Fitting an antibody to a nematode RING-domain protein

How do you grip a surface that mixes oily side chains with charges of both signs? Covering the oily parts is generally favorable, but covering a charge strips away its water, a cost that a polar partner must repay. That is the problem posed by this site on a RING-type domain-containing protein from Caenorhabditis tropicalis.

The target: MSSRDARSSTRRLNALRAQLEEAKMIEEEVMRENRALKDEMVRTAAELERINKKKEALLECPVCMRSFNGADQVPILLKCSHTVCGSCMVELVHMAWTKLEQKTDQVDINCPSCRCKNSNLPHPLNPWLLRKNKDVLEFFRATQ

The starting antibody Fv: VH: QVQLQESGAELVRPGASVKLSCKASGYISTNDWMNWVKQRPGQGLEWIGNIDLYYGKTNYNQKFKDKATLTVDKSSNTAYIQLSSPTSEDSAVYYCTRQYDGLEYWGQGTTLTVSA VL: DIQLTQSPALMSASPGEKVTMTCSASSSVYDIYWYQQKPRSSPKPWIYLTSELASGVPARFSGSGSGTSYSLTISSMEAEDAATYYCQQLTQYPLTFGGGTKLELK

Predicted starting complex, target first:
């Protein structure tokens, strides 16, 4: 084997090693980018799920899980800004009234979503006298 | 479908107590309220009071507190208004109204005429 | 007590005209309810909760307002719209009605 042939073979081997190192570096970068994209996909999927559950909570009573409407499921706005349907408000007030040692004309209830106290509700409750969540009603009008 | 059925027209002498009725179709629940509304000939609407059909608790317009007595017979789903010592000022159409399923229903009205 | 003042007490409109009537409350209310009454008939629920049309009410009707100032609007008058319209508040006892607006066909 001539010395010229040995030098040519050495240059070829070094070129192949350089190409292999470049390919390894590219592979590592692609693997990092792929992991970053997978992580972003997981975060995006989790955020979409959170948004969808928030949307569903705005459209349904948190007590009975039925959709709000302008009738028996009228969205009642509590002082804590949570919303409960009229039918469930009547039931919550009645249940609180049955637990009183001395029956009075007014009761307190806790918000079923946050436990904030809602005081001095009349028993029996007429839900038509309570404040309505107009944003929920307007949303239903817009989607009909 | 008739949701509220009121009693028929009444002609009474001054001072003769009168009792008008309003029968609700369907069941009574703990959120059912019957309201009574007065309308004199050619005049507007006045709220007399209401009664809870299940518990019998009443709320009165102070103007009518000494004139009207509201009662309910839960077994027949019937609300009543009794007018004491009627005068010509009590001659009117009397409506019952009820919220059911979140909707509001009005009876056909009962005409009361108090003769001279 | 919450007094409701309706204006005008009497108005006329030709077919196709826009009609607006008002209901003014002596103190703030949550919502106003509207009723249509024709002669020899009971009042009919017309608009719930300020702006929610009752079943069967034509889309030419609308309601709006907040606080102490509310209105009912007919975008284009029709002959069958001639009636007396009452507003009502359900915010506090005693429940109260406005004095009515009589709408006549010109």
């Amino acid at each position: 084997m001539s010395s010229r042939d040995a030098r040519s073979s050495t240059r070829r081997l070094n070129a192949l090693r350089a190409q292999l190192e470049e390919a390894k570096m590219i592979e590592e970068e692609v693997m990092r980018e792929n992991r970053a994209l997978k992580d972003e996909m997981v975060r995006t999927a989790a955020e979409l799920e959170r948004i969808n559950k928030k949307k569903e909570a705005l459209l349904e009573c948190p007590v009975c899980m039925r959709s709000f409407n302008g009738a028996d499921q009228v969205p009642i706005l509590l002082k804590c800004s949570h919303t409960v349907c009229g039918s469930c408000m009547v039931e919550l007030v009645h249940m609180a009234w049955t637990k009183l040692e001395q029956k009075t004309d007014q009761v307190d209830i806790n918000c079923p979503s946050c436990r904030c106290k809602n005081s001095n509700l009349p028993h029996p409750l007429n839900p038509w006298l309570l404040r309505k969540n107009k944003d929920v009603l307007e949303f239903f009008r817009a989607t009909q | 479908q008739v949701q509220l059925q009121e009693s028929g027209a009444e002609l009474v002498r001054p001072g003769a107590s009168v009792k008008l009725s309003c029968k609700a179709s369907g069941y009574i629940s703990t959120n059912d309220w019957m309201n009574w509304v007065k309308q004199r000939p050619g005049q507007g609407l006045e709220w007399i009071g209401n009664i809870d059909l299940y518990y019998g608790k009443t709320n009165y317009n102070q103007k009518f507190k000494d004139k009207a007595t509201l009662t309910v017979d839960k077994s027949s789903n019937t609300a009543y208004i009794q007018l004491s010592s009627p005068t010509s000022e009590d001659s009117a159409v009397y409506y019952c109204t009820r919220q059911y399923d979140g909707l509001e229903y009005w009876g056909q009205g009962t005409t009361l005429t108090v003769s001279a | 007590d919450i007094q409701l003042t309706q204006s005008p007490a009497l108005m006329s409109a030709s077919p196709g005209e826009k009609v607006t009537m008002t209901c003014s409350a002596s103190s703030s209310v949550y919502d106003i309810y509207w009723y249509q009454q024709k002669p020899r008939s009971s009042p009919k629920p017309w608009i719930y909760l300020t702006s929610e049309l009752a079943s069967g009410v034509p889309a030419r009707f609308s309601g709006s307002g907040s606080g102490t100032s509310y209105s009912l609007t007919i975008s284009s008058m029709e002959a069958e719209d001639a009636a007396t319209y009452y507003c009502q508040q359900l915010t506090q006892y005693p429940l109260t009605f406005g004095g009515g607006t009589k709408l006549e066909l010109k």

All structures and binding outcomes here come from computation, and none from measurement. Numbering is sequential along each chain. Antibody residues are marked heavy-chain or light-chain, and unmarked residues are the target's.

At the start, heavy-chain W33 and Y55 lie against P124, while heavy-chain Q99 and light-chain Y33 and L49 meet W128. Salt bridges reach D105, K134 and R141. Each mutant is compared with the reference, the best design so far, and its changes carry forward only if it improves on that design.

Problem: What do heavy-chain W33Y and G102A do to the interaction?

Solution: They are predicted to loosen it greatly. In the reference, the tryptophan rests on P124 and N126, and the glycine grazes G70, A71, D72 and W128. The mutant cannot be placed reliably. A smaller ring or an added methyl in a tight spot could be responsible.

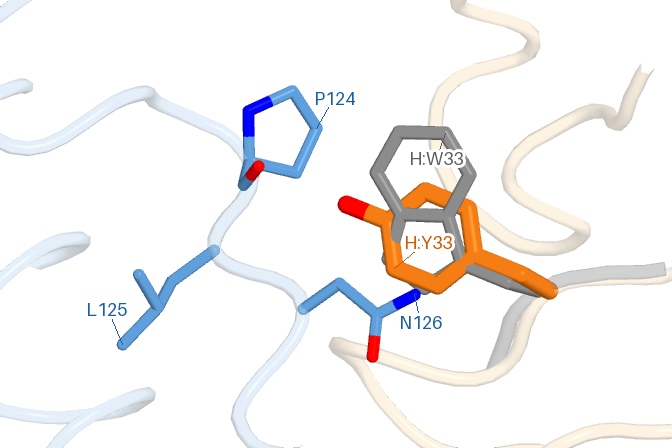
Heavy-chain W33Y is overlaid on the earlier pose, with the old side chain gray, the new one orange, and target P124, L125 and N126 blue. Each close-up shows one of several predicted models, with close polar atoms joined by dashes; the text counts only contacts that most of the models share.

Problem: In what direction, if any, do heavy-chain D52N and light-chain L90V move binding?

Solution: Upward, in the prediction, and this mutant becomes the reference. The asparagine sits against P124 as the aspartate does, but without a charge. The valine settles against W128, whereas the leucine only brushes W128 and L129. Either a neutral neighbor for proline or a better fit to tryptophan could explain the gain.

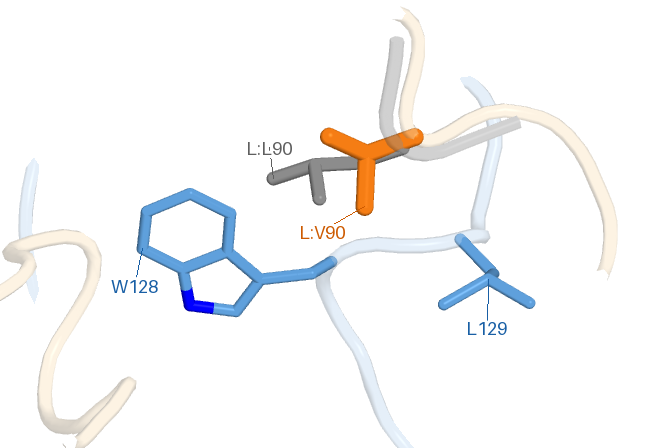
Light-chain L90V appears beside target W128 and L129.

Problem: For the light-chain Y33D mutant, which way does binding go?

Solution: Predicted binding deteriorates sharply. The tyrosine lies against W128, but the aspartate finds no lasting partner. The antibody shifts, and light-chain Y48 and V90 lose W128 too. A small, charged group is probably a poor substitute for a ring beside this tryptophan.

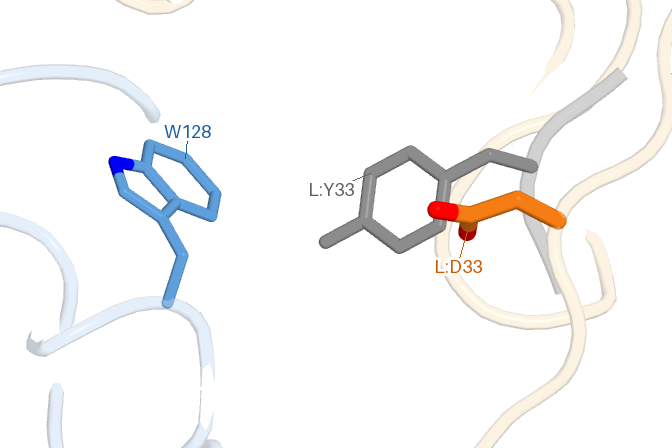
Light-chain Y33D appears with target W128.

Problem: If you try light-chain D31Y, what should you anticipate?

Solution: A decline in predicted binding. A salt bridge to K134 gives way to contact with K132 and a hydrogen bond to its backbone. Elsewhere, heavy-chain W33 loses its hydrogen bond to the L125 backbone, and light-chain Y48 leaves W128. In this setting, the new contacts apparently fail to repay the combined losses.

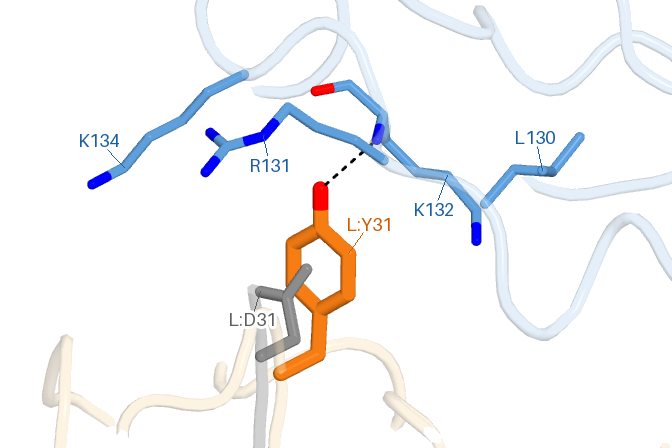
Light-chain D31Y is shown with target L130, R131, K132 and K134.

Problem: How do heavy-chain E104F and light-chain T91V affect the interaction?

Solution: The modelled interaction loosens. The glutamate rests against W128, while the phenylalanine makes no consistent contact. Threonine and valine both merely skim L129. Light-chain Y33 and Y48 also lose W128, so disturbed packing there is a plausible cause, though neither change can be singled out.

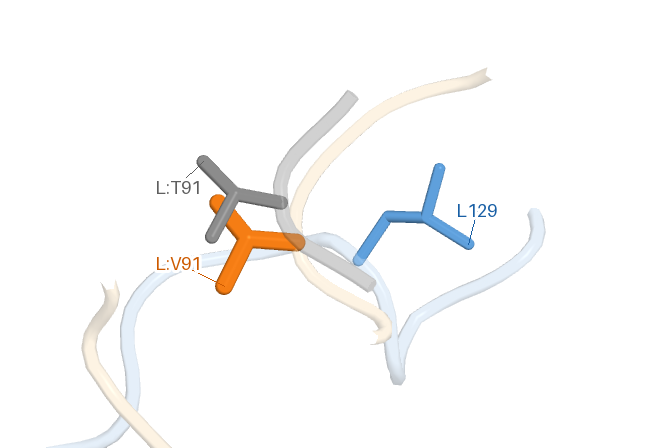
Light-chain T91V appears near target L129.

Problem: Which way, if at all, do heavy-chain N31W and Q99A move binding?

Solution: Steeply downward, by prediction. The asparagine touches V90, and the tryptophan adds D72, G86, P127 and W128. The alanine keeps the glutamine's contact with W128 and adds L129. Yet the antibody shifts, and light-chain Y33 and Y48 come off W128. The added contacts may come at the expense of a better overall fit.

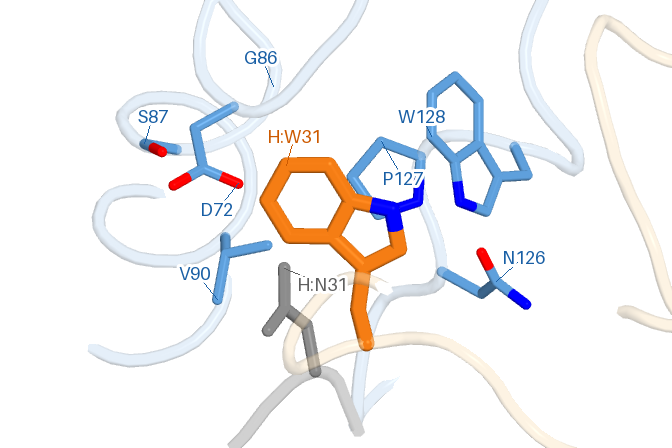
Heavy-chain N31W is drawn with target residues including D72, V90, P127 and W128.

Problem: For heavy-chain W33E with light-chain T50W, what is the direction of any effect?

Solution: Computed binding weakens. Heavy-chain W33 covers P124 and N126 and hydrogen-bonds to the L125 backbone, whereas glutamate only grazes N126 and W128. The light-chain position trades a faint touch on K134 for contact with K79, and the antibody sits differently. Losing the heavy-chain ring may unseat it, but so may the new light-chain bulk.

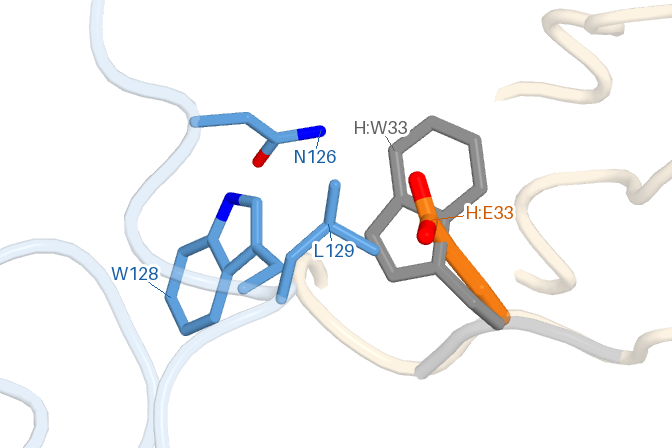
Heavy-chain W33E appears with target N126, W128 and L129, the old binder overlaid on the new pose.

Problem: What would you expect from light-chain T91I?

Solution: A drop in predicted binding. Isoleucine is larger than threonine and lacks its hydroxyl, but both scarcely reach L129. The contacts do not explain this result.

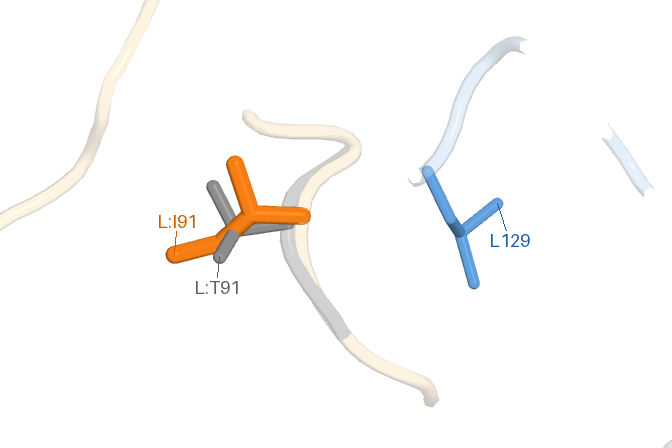
Light-chain T91I is shown near target L129.

Problem: What does heavy-chain T30R do to the interaction?

Solution: It is predicted to tighten it, and the change joins the reference. The threonine hardly reaches V90 and P124. The longer arginine forms a salt bridge with E91 and both leans on and hydrogen-bonds to H94. Hydrogen bonds also appear between heavy-chain Y55 and H123, and between the backbones of heavy-chain D101 and target D72. Reach and positive charge probably work together here.

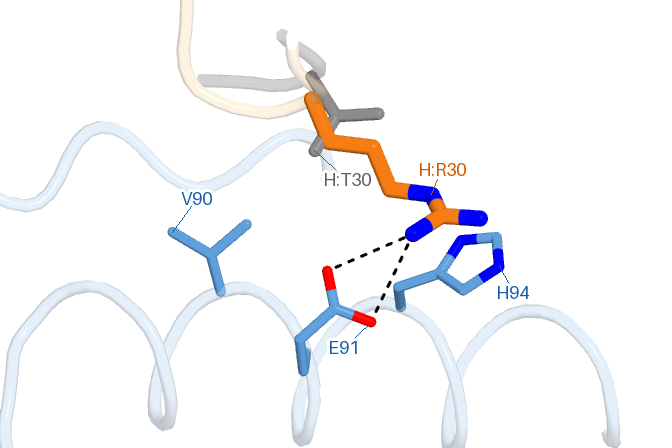
Heavy-chain T30R appears with target V90, E91 and H94.

Problem: In what direction, if any, do heavy-chain W33S and K57L move binding?

Solution: Far downward in the prediction, with no dependable placement of the antibody. Serine removes the ring that spans P124, L125 and N126. Leucine cannot form the lysine's salt bridge with D105. Either loss could matter.

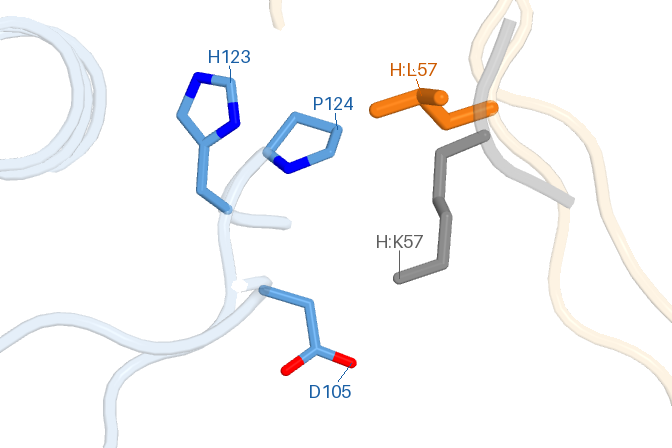
Heavy-chain K57L is drawn with target D105, H123 and P124.

Problem: For the heavy-chain Q99V mutant, which way does binding go?

Solution: Predicted binding stays about level, so the reference stands. Valine meets W128 just as glutamine does, suggesting that this contact does not need the amide. Light-chain Y48 meanwhile moves from W128 to G70.

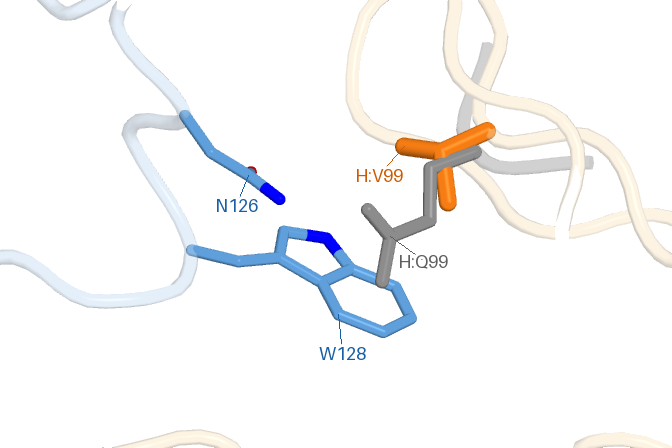
Heavy-chain Q99V appears beside target N126 and W128.

Problem: If you try light-chain Y30A and D31F, what should you anticipate?

Solution: Essentially the same computed binding, and neither change is kept. Alanine gives up the tyrosine's contacts with L130 and R131 and its backbone hydrogen bond with K134. Phenylalanine replaces the K134 salt bridge with packing against K132 and K134, whose long carbon chains can accommodate a ring. Backbone hydrogen bonds also rearrange at heavy-chain D101 and G102. That salt bridge therefore seems dispensable in some surroundings.

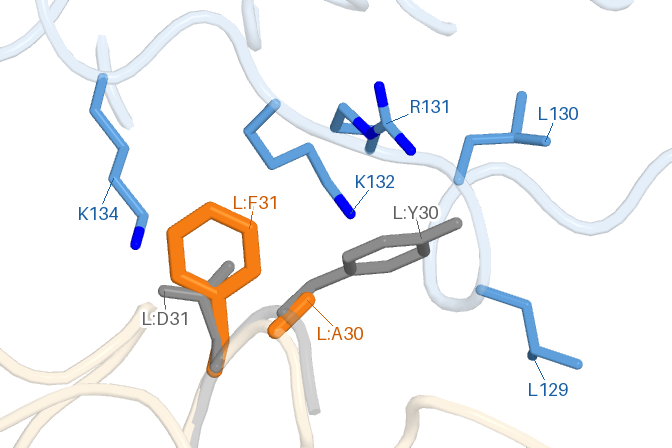
Light-chain Y30A and D31F are shown with target L129 through K132 and K134.

Problem: How do light-chain Y48L and Y93P affect the interaction?

Solution: They loosen it in the model. The framework tyrosine, light-chain Y48, touches W128, but leucine has no regular partner. Proline keeps the other tyrosine's contact with L129 and loses its hydrogen bond to N126. Shorter reach at either position, or proline's constraint on the loop, may be the cost.

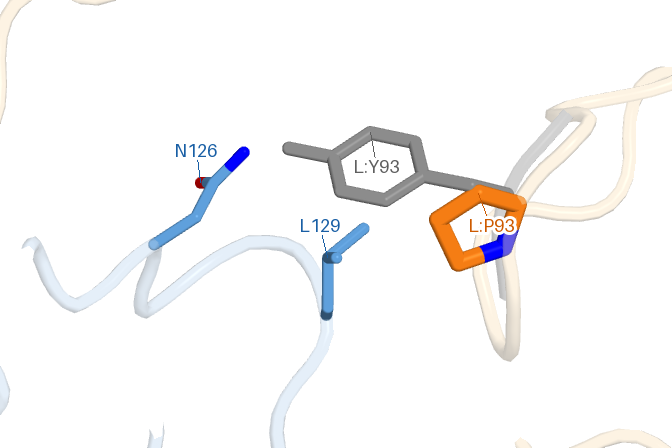
Light-chain Y93P appears with target N126 and L129.

Problem: Which way, if at all, do heavy-chain Y100K and light-chain E52R move binding?

Solution: Predicted binding moves upward, and both changes enter the reference. Neither tyrosine nor lysine holds a target contact at the heavy-chain position. The arginine gives up the glutamate's salt bridge with R141, yet lies against both F140 and R141 and hydrogen-bonds to the L137 backbone. Elsewhere, light-chain D31 gains a salt bridge with K132, and heavy-chain Y55 reaches W97. These additions may outweigh the lost charge pair, though the lysine could also help indirectly.

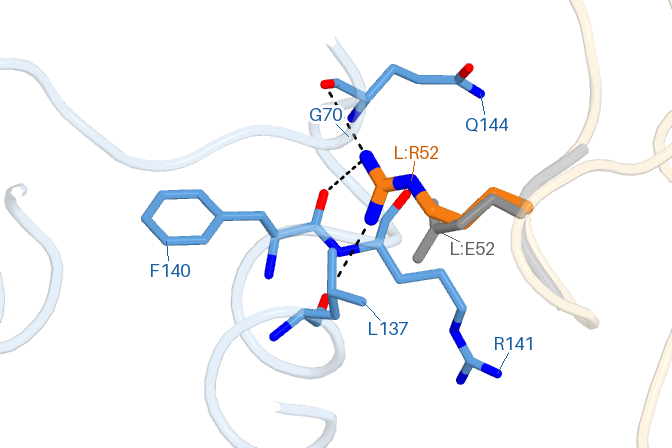
Light-chain E52R is drawn with target residues including L137, F140 and R141.

Problem: For light-chain S51M, what is the direction of any effect?

Solution: Modelled binding holds steady, and the reference keeps its serine. Methionine lies against L137 and R141, where serine only brushes R141. However, light-chain R52 loses its hydrogen bond to L137 and heavy-chain Y55 loses W97, so gains and losses may cancel.

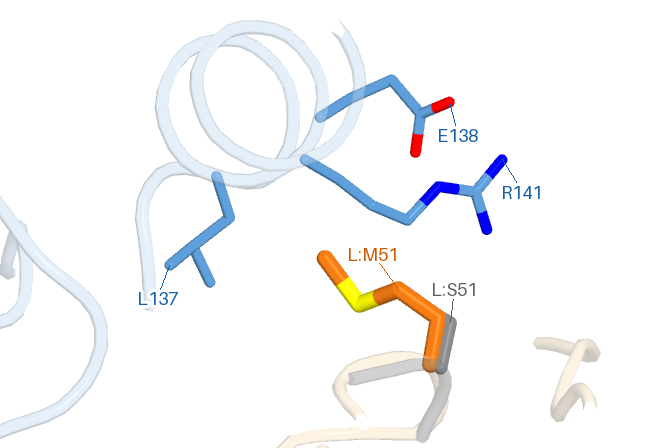
Light-chain S51M appears with target L137, E138 and R141.

Problem: What would you expect from heavy-chain N52D with light-chain Y93K?

Solution: A large decline in predicted binding. The restored aspartate still meets P124, while the lysine keeps little of the tyrosine's contact with L129. Heavy-chain R30 also loses its hydrogen bond to H94 and its packing against E91. Both changes put charge beside a nonpolar target residue, which may be costly, but their shares are unknown.

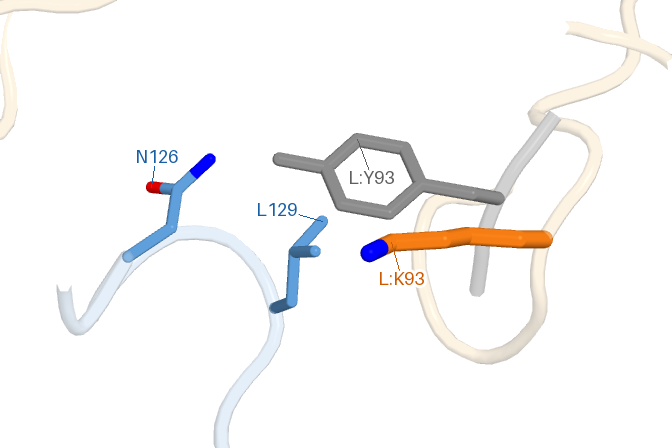
Light-chain Y93K is shown with target N126 and L129.

The best design overall carries heavy-chain T30R, D52N and Y100K with light-chain E52R and L90V. It is predicted to bind far better than the start, and its interface is modelled with confidence.

Its sequence: VH: QVQLQESGAELVRPGASVKLSCKASGYISRNDWMNWVKQRPGQGLEWIGNINLYYGKTNYNQKFKDKATLTVDKSSNTAYIQLSSPTSEDSAVYYCTRQKDGLEYWGQGTTLTVSA VL: DIQLTQSPALMSASPGEKVTMTCSASSSVYDIYWYQQKPRSSPKPWIYLTSRLASGVPARFSGSGSGTSYSLTISSMEAEDAATYYCQQVTQYPLTFGGGTKLELK

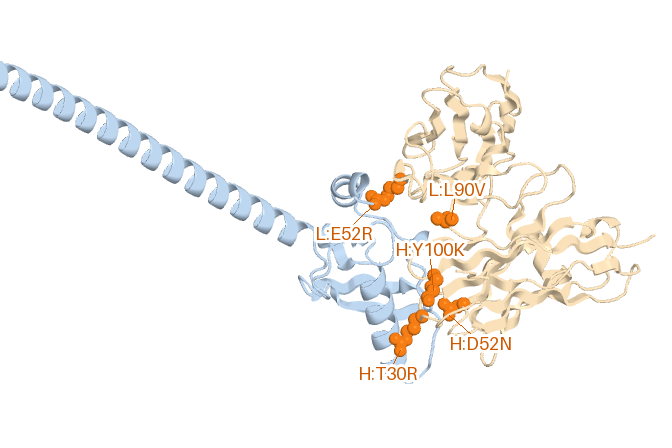
The final complex shows the target in pale blue and the antibody in pale orange, with side chains that differ from the start as orange spheres.

What does this target want? The predictions favor aromatic and uncharged side chains against the stretch from P124 to L129: heavy-chain W33, N52 and Y55 at P124, light-chain Y33 and V90 at W128, and light-chain Y93 at L129. Of these, only light-chain Y33 is tested alone, although every mutant lacking heavy-chain W33 fares worse. Heavy-chain position 99 accepts glutamine or valine.

Around that center, the predictions favor long side chains that reach polar partners, most clearly heavy-chain R30 at E91 and H94. The best design also keeps heavy-chain K57 at D105 and places light-chain R52 along L137, F140 and R141, an arginine tested only alongside heavy-chain K100.

They disfavor swapping the central rings for small or charged residues, and changes that shift the antibody or strip several partners from W128. Extra contacts from a bulkier side chain do not by themselves promise better predicted binding.